Student: What surface does this minibinder cover on its target, an RNase H type-1 domain-containing protein from Maleae?

The target sequence is: MNSLDPHQKGSREDPVGVGWVARDFAGLLQAAGGSGGRLCRSAATAEMLAIRTALEFCVRCGFNSVAIESDAKSIIQMLWNETTPDFSLECIFGDIVTLARGLESVTYEFVSRESNRAAHSVAKYVFQEGKDFVWDHIGPDFLFNILAQDVNLSIRL

The starting binder is: MDDSGFENGDYGSVSIRLLNPSFDPEKFLEKFEESLDSGEDLETAKRLVEQALEILEEAREQDLTEEQEEYVEEQLAVYERLREEVEEKLRESQ

Computed backbone of the complex, before any changes:
Amino acid sequence: MNSLDPHQKGSREDPVGVGWVARDFAGLLQAAGGSGGRLCRSAATAEMLAIRTALEFCVRCGFNSVAIESDAKSIIQMLWNETTPDFSLECIFGDIVTLARGLESVTYEFVSRESNRAAHSVAKYVFQEGKDFVWDHIGPDFLFNILAQDVNLSIRL
Amino acid sequence: MDDSGFENGDYGSVSIRLLNPSFDPEKFLEKFEESLDSGEDLETAKRLVEQALEILEEAREQDLTEEQEEYVEEQLAVYERLREEVEEKLRESQ
Repeated sequence: MNSLDPHQKGSREDPVGVGWVARDFAGLLQAAGGSGGRLCRSAATAEMLAIRTALEFCVRCGFNSVAIESDAKSIIQMLWNETTPDFSLECIFGDIVTLARGLESVTYEFVSRESNRAAHSVAKYVFQEGKDFVWDHIGPDFLFNILAQDVNLSIRL
Repeated sequence: MDDSGFENGDYGSVSIRLLNPSFDPEKFLEKFEESLDSGEDLETAKRLVEQALEILEEAREQDLTEEQEEYVEEQLAVYERLREEVEEKLRESQ
């Protein structure tokens, strides 16, 4: 017979920002965007939401051949099918798989935090603003400062 | 991010590398000119254009395929024209 423990607590939802940055092979900005004010229970959920948001944009804009780069190794391992999503991530994971099928080519790559600084800065900005944003090649001046932080984004292959 | 130390203000972030980018220079130029006419910060626009030129010039020095070279040269031509346009507008504003 199970007894109830009134002090058992689950994860709480907290507001987060999710951000993404798209670059061509030369490292030149092609688009950026994000969403503020999302409620997430964990960092893993926030990262998965960022990936889903990025893929939604790719589908909408016809970016059919992409590499998705994240500094969250556990999430990348999940997308490589090396681990199984836990219950809390199953719906977002399913959405990502479905969106990726709509594209010609999607690969997932684990990258250093230093290689992902611009995307982190976008996520911070949209969180602070509490709104959804999309920018193309020429956006507001804050994007210039964000891009200058990515020292490893020159031609990577 | 897998760092649980950011319980408030945690961020999800991802970079996208476009493997087959496309570029419409006439549409891009038209949008840029509209942005300049609407009073966008010219000094920020200048810095952005100069950063783009620097990135593209570094890309030109790499071992590119013929298609990649063509893409980079097209982008350089557009951003060089944009630099001239931004600098002209800056002179007019002084």

Tutor: It covers several target strands, their neighboring helices and a set of loops. The 94-residue binder runs its strand between two target strands, pairing with both backbones, while its three helices lie against the loops and a helix near the target's C-terminus. All structures and outcomes here are computed rather than measured, so every effect on binding is a prediction.

Student: What happens with Asp10Glu+Tyr71Glu in the binder?

Tutor: That variant is predicted to bind much more weakly than the start. Loop residue Asp10 makes a backbone hydrogen bond with target Gly17, which Glu10 only grazes. In the third helix, Tyr71 hydrogen-bonds to target Asp24 and rests against it and Phe25; Glu71 keeps only Phe25. Binder Pro21 also loses both of those partners. A carboxylate near Asp24 may be repelled, but either edit could be responsible.

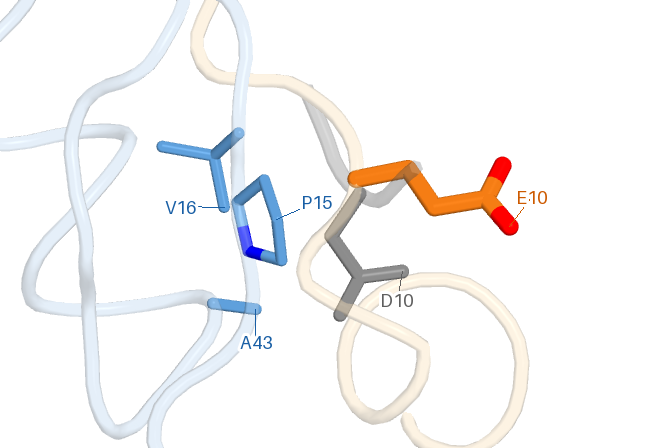
Asp10Glu, with the old side chain in gray, the new one in orange, and target Pro15, Val16 and Ala43 in blue. Only one of the repeated predictions is pictured each time, with dashes for its possible hydrogen bonds; the text counts only contacts that most of the models share.

Student: And Arg47Tyr+Ala52Trp, in the second helix?

Tutor: The calculation strongly disfavors the pair. Trp52 settles against target Leu28, which alanine hardly reaches, but Tyr47 gives up arginine's contact with target Phe144, and binder Ile55 loses target Gly27. The bulky tryptophan may shift the helix, though its effect isn't isolated.

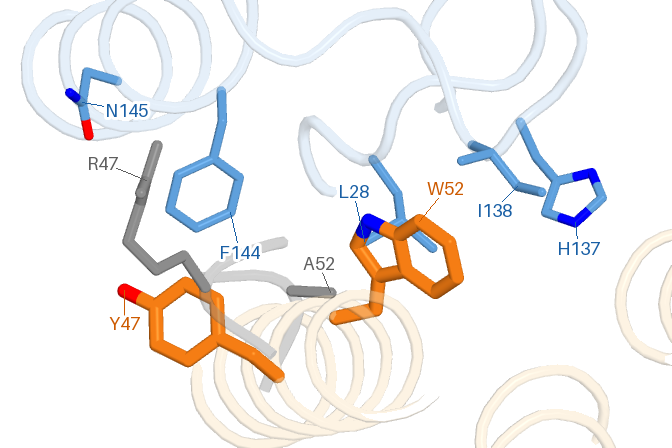
Arg47Tyr+Ala52Trp with target Leu28, His137, Ile138, Phe144 and Asn145.

Student: How does Glu7Arg+Leu64Met compare?

Tutor: Predicted binding is essentially unchanged. Both positions are in binder loops at the fringe of the interface. Glu7 brushes target Asp14, whereas Arg7 has no lasting partner, and Met64 skims target Phe25 just as leucine does.

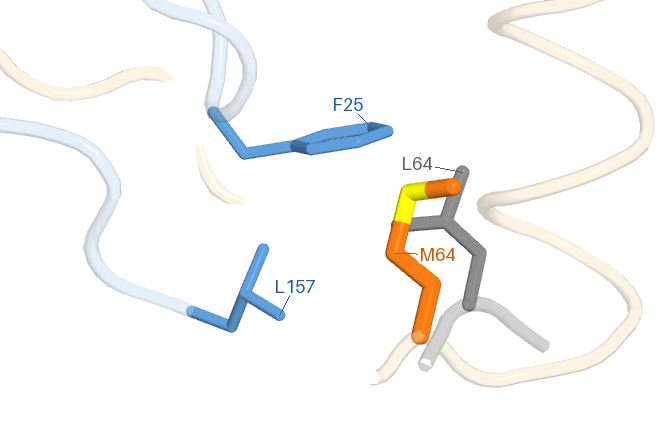
Leu64Met with target Phe25 and Leu157.

Student: What about Arg47Leu+Gln68Glu?

Tutor: It is predicted to bind worse than the start, which is still the running best. Leu47 drops the contact with target Phe144, while Glu68, in the third helix, lies against target Phe25 as glutamine does. The missing contact is one plausible cost, and a new charge beside an aromatic ring is another.

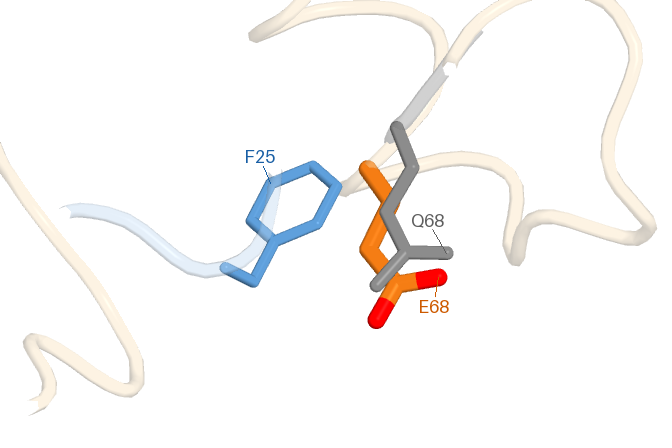
Gln68Glu beside target Phe25.

Student: What does Ile16Val do in the binder's strand?

Tutor: The calculation finds little difference. Valine retains the backbone hydrogen bonds to target Val21 and Arg23 and still meets Ala22, Val66 and Ile68, but falls short of Trp20, Ala54 and Cys58. The binder's second helix also loses contact with target Ala26 and Gly27. Both side chains are beta-branched and suit a strand, which may explain the tolerance. The edit is not carried forward.

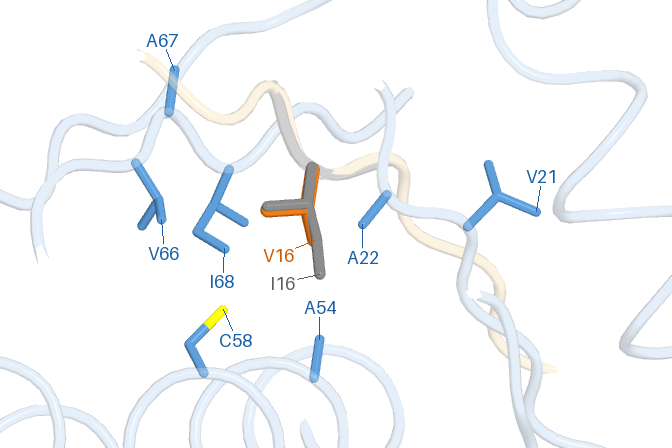
Ile16Val among target Ala22, Ala54, Cys58, Val66 and Ile68.

Student: How does Leu18Asp+Gln68Phe fare?

Tutor: These edits are predicted to destabilize the complex greatly. At the strand's end, Leu18 nestles among target Ala22, Arg23, Gln30 and Phe63. Asp18 keeps only Phe63 from that packing, although its backbone bonds to target Phe25 as well as Arg23. Binder Ser13 also loses its hydrogen bond to target His120. Phe68 holds on to target Phe25 and adds Ile155, but a charge in leucine's largely nonpolar niche may outweigh such gains.

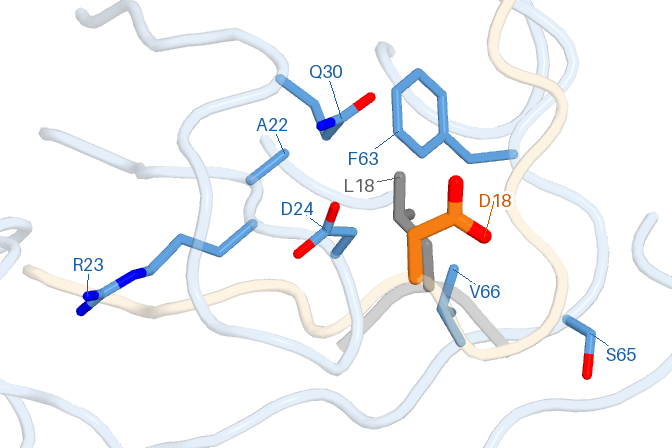
Leu18Asp with target Ala22, Arg23, Gln30 and Phe63.

Student: And Met1Ala+Phe28Ala?

Tutor: Weaker binding is predicted. The terminal Met1 has only glancing contacts, and Ala1 has none that persist. In the first helix, Phe28 lies against target His137 and Ile138, whereas Ala28 scarcely reaches His137. Losing the ring seems the likelier cause, though the edits come together.

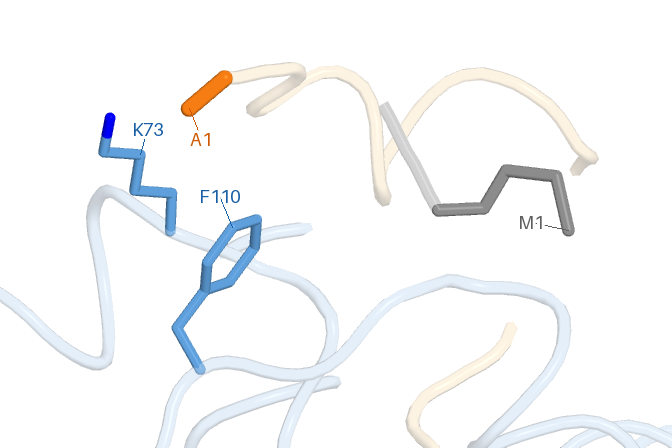
Met1Ala, with the old binder laid onto the new pose, and target Lys73 and Phe110.

Student: What comes of Asp10Asn+Val14Ala?

Tutor: The variant is predicted to bind about as well as the running best, which stays. Asn10 preserves the backbone bond to target Gly17 and adds contact with Val16. In the strand, Ala14 still pairs with target Gly19 and Val21 and touches Ala50 and Ile51, but loses Trp20. The backbones of binder Ser13 and Ser15 also let go of target Asn116. Intact strand pairing may be what makes these losses tolerable.

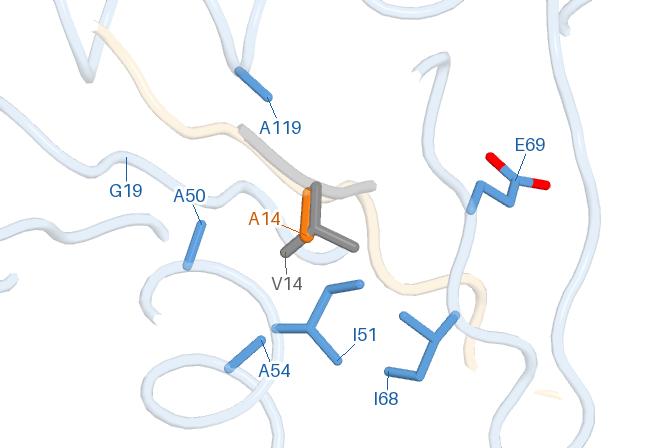
Val14Ala with target Gly19, Ala50, Ile51 and Ile68.

Student: What about Val14Arg+Ala52Ile?

Tutor: It is heavily disfavored by the calculation. No reliable bound arrangement emerges, so the new contacts cannot be described. Val14 normally occupies a nonpolar space by target Trp20, Ala50 and Ile51, which apparently accepts alanine but probably not a long, charged arginine. Ile52, replacing an alanine near target Leu28, could also contribute.

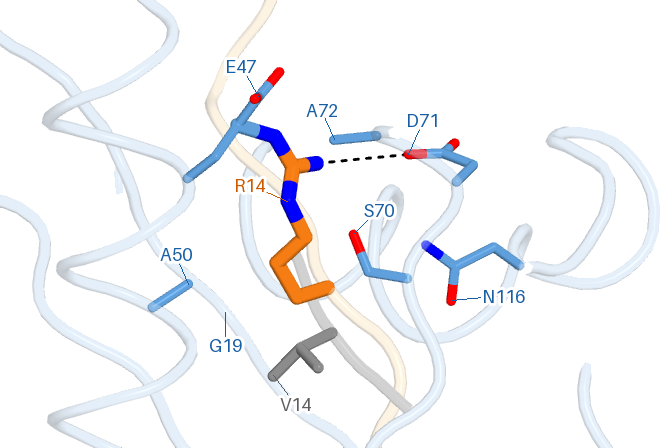
Val14Arg with target Gly19, Glu47, Ala50, Asp71 and Asn116.

Student: How does Phe32Met do on its own?

Tutor: It is predicted to bind more weakly. Phe32, in the first helix, leans on target Ile138, and methionine finds no consistent contact. Both are hydrophobic, so the ring's broad, rigid shape probably matters.

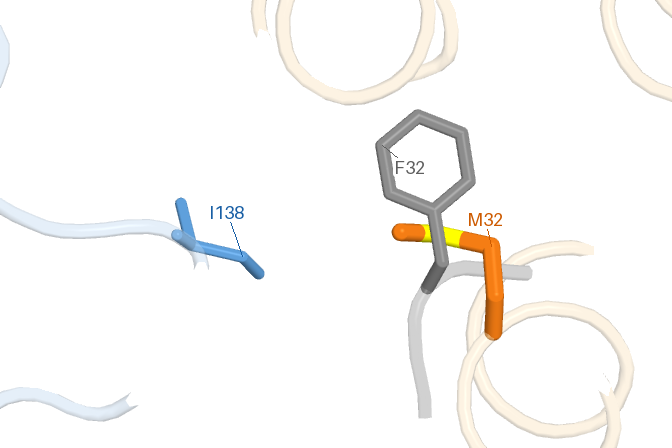
Phe32Met beside target Ile138.

Student: And Pro21His, in the loop after the strand?

Tutor: The calculation disfavors it. Proline sits against target Asp24 and Phe25; histidine trades those for Gln30 and Phe63, with a hydrogen bond to Gln30. The new bond apparently does not make up for proline's fit or its restraint on the loop.

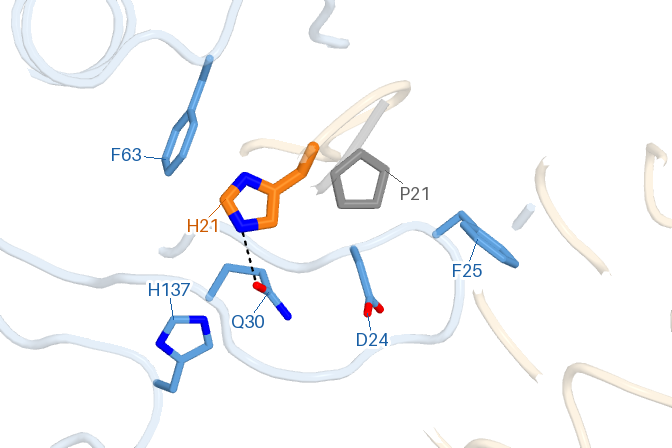
Pro21His with target Asp24, Phe25, Gln30 and Phe63.

Student: What happens with Leu48Lys+Gln51Val, in the second helix?

Tutor: This pair is predicted to bind more tightly, and it becomes the running best. Both positions stay against target Phe144. Lys48 adds a salt bridge to target Asp141 and a hydrogen bond to the backbone of Gly139. Elsewhere, binder Ile55, Glu58 and Gln75 pick up target Leu147, Val151 and Leu28, respectively, while binder Ser13 loses its bond to target His120. Lysine seems suited here because its hydrocarbon stem can cover the ring while its amine reaches polar partners. Valine offers that ring a nonpolar neighbor, so neither edit can take sole credit.

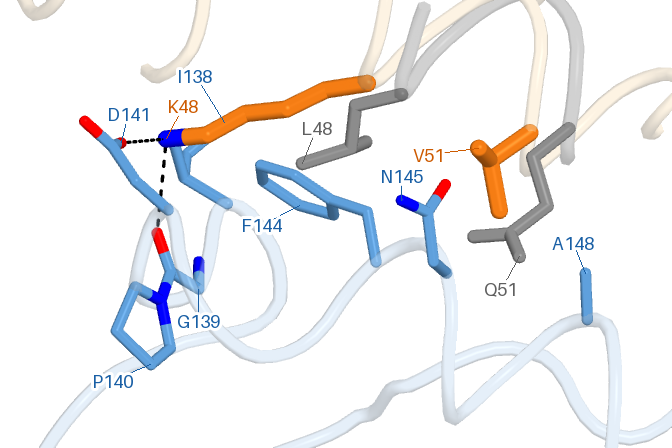
Leu48Lys+Gln51Val with target Gly139, Asp141, Phe144 and Ala148.

Student: With those carried forward, what does Ala59Leu+Leu64Lys do?

Tutor: Much worse binding is predicted. In the second helix, Leu59 touches target Ala26 as alanine does, while Lys64 loses leucine's faint contacts with target Phe25 and Leu157. Binder Ile55 parts from target Gly27 and Leu147, and binder Glu58 from target Val151. The larger residue at 59 may wedge the helix away, though the lysine could share the blame.

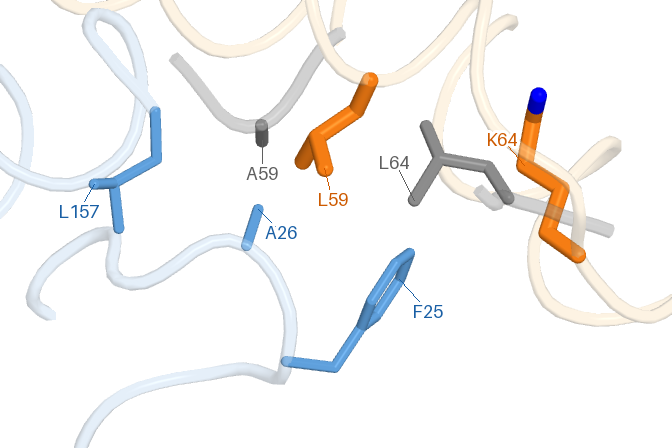
Ala59Leu+Leu64Lys with target Phe25, Ala26 and Leu157.

Student: How about Phe28Leu+Gln75Ser?

Tutor: The predicted effect is neutral, so neither edit is kept. Leu28 maintains phenylalanine's contact with target His137. Ser75, in the third helix, has only a trace of glutamine's contact with target Leu28, while binder Lys31 gains packing against target Asp136. Set beside the alanine variant, this suggests that position 28 needs some bulk but not necessarily a ring.

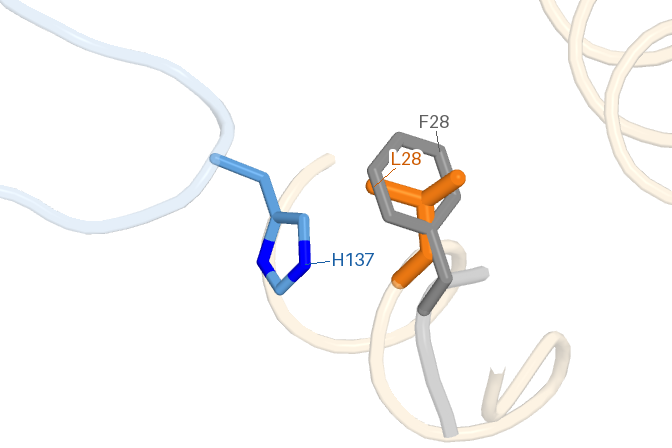
Phe28Leu beside target His137.

Student: And Arg47Phe?

Tutor: It is predicted to stabilize the complex and is carried forward. With Lys48 and Val51 present, Arg47 has no stable target partner, whereas Phe47 rests against target Phe144 and Asn145. Target Leu147 now meets binder Val51 instead of Ile55, which gains target Ala26, and binder Gln75 leaves target Leu28. Aromatic packing plausibly explains the gain. Yet tyrosine and leucine at 47 make no such contact in the earlier paired variants, so the benefit may depend on phenylalanine itself or on its new neighbors.

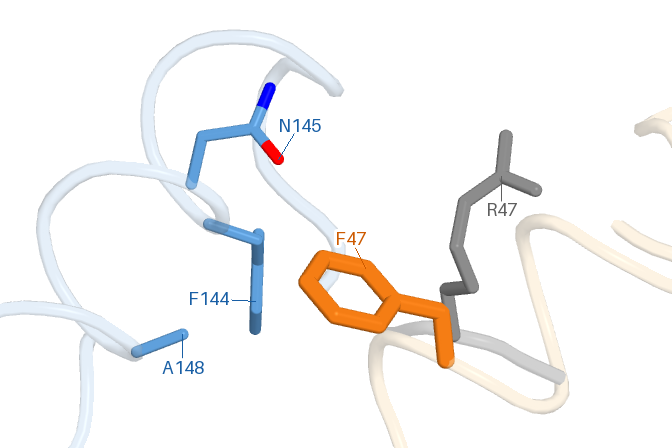
Arg47Phe with target Phe144, Asn145 and Ala148.

Student: Which design is best overall?

Tutor: The one carrying Arg47Phe+Leu48Lys+Gln51Val. It is predicted to bind far better than the start, with a confidently modeled interface.

Its sequence is: MDDSGFENGDYGSVSIRLLNPSFDPEKFLEKFEESLDSGEDLETAKFKVEVALEILEEAREQDLTEEQEEYVEEQLAVYERLREEVEEKLRESQ

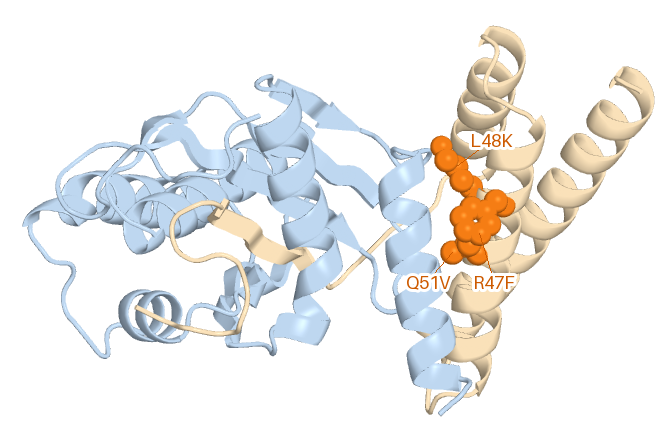
The whole final complex, with the target in pale blue, the binder in pale orange, and the side chains of Arg47Phe+Leu48Lys+Gln51Val as orange spheres.

Student: So what does this target want from a binder?

Tutor: The predictions favor backbone pairing from binder Gly12 through Leu19, with a small nonpolar residue at 14, isoleucine or valine at 16, and leucine at 18. Binder Ser13 and Ser15 bond to target Asn116, and binder Arg17 pairs with target Glu69 and Glu109, though no variant tests these positions.

The predicted gains lie around target Phe144 and Asp141, where the binder combines phenylalanine at 47, lysine at 48 and valine at 51. Target His137 and Ile138 appear to want a sizable hydrophobic residue at binder 28 and phenylalanine at 32. Against the target loop from Asp24 to Leu28, the calculation favors keeping binder Pro21, Tyr71 and the small Ala52 and Ala59.

It argues against charges at binder 14, 18 and 71, and extra bulk at 52 and 59, although each of those warnings rests on paired edits.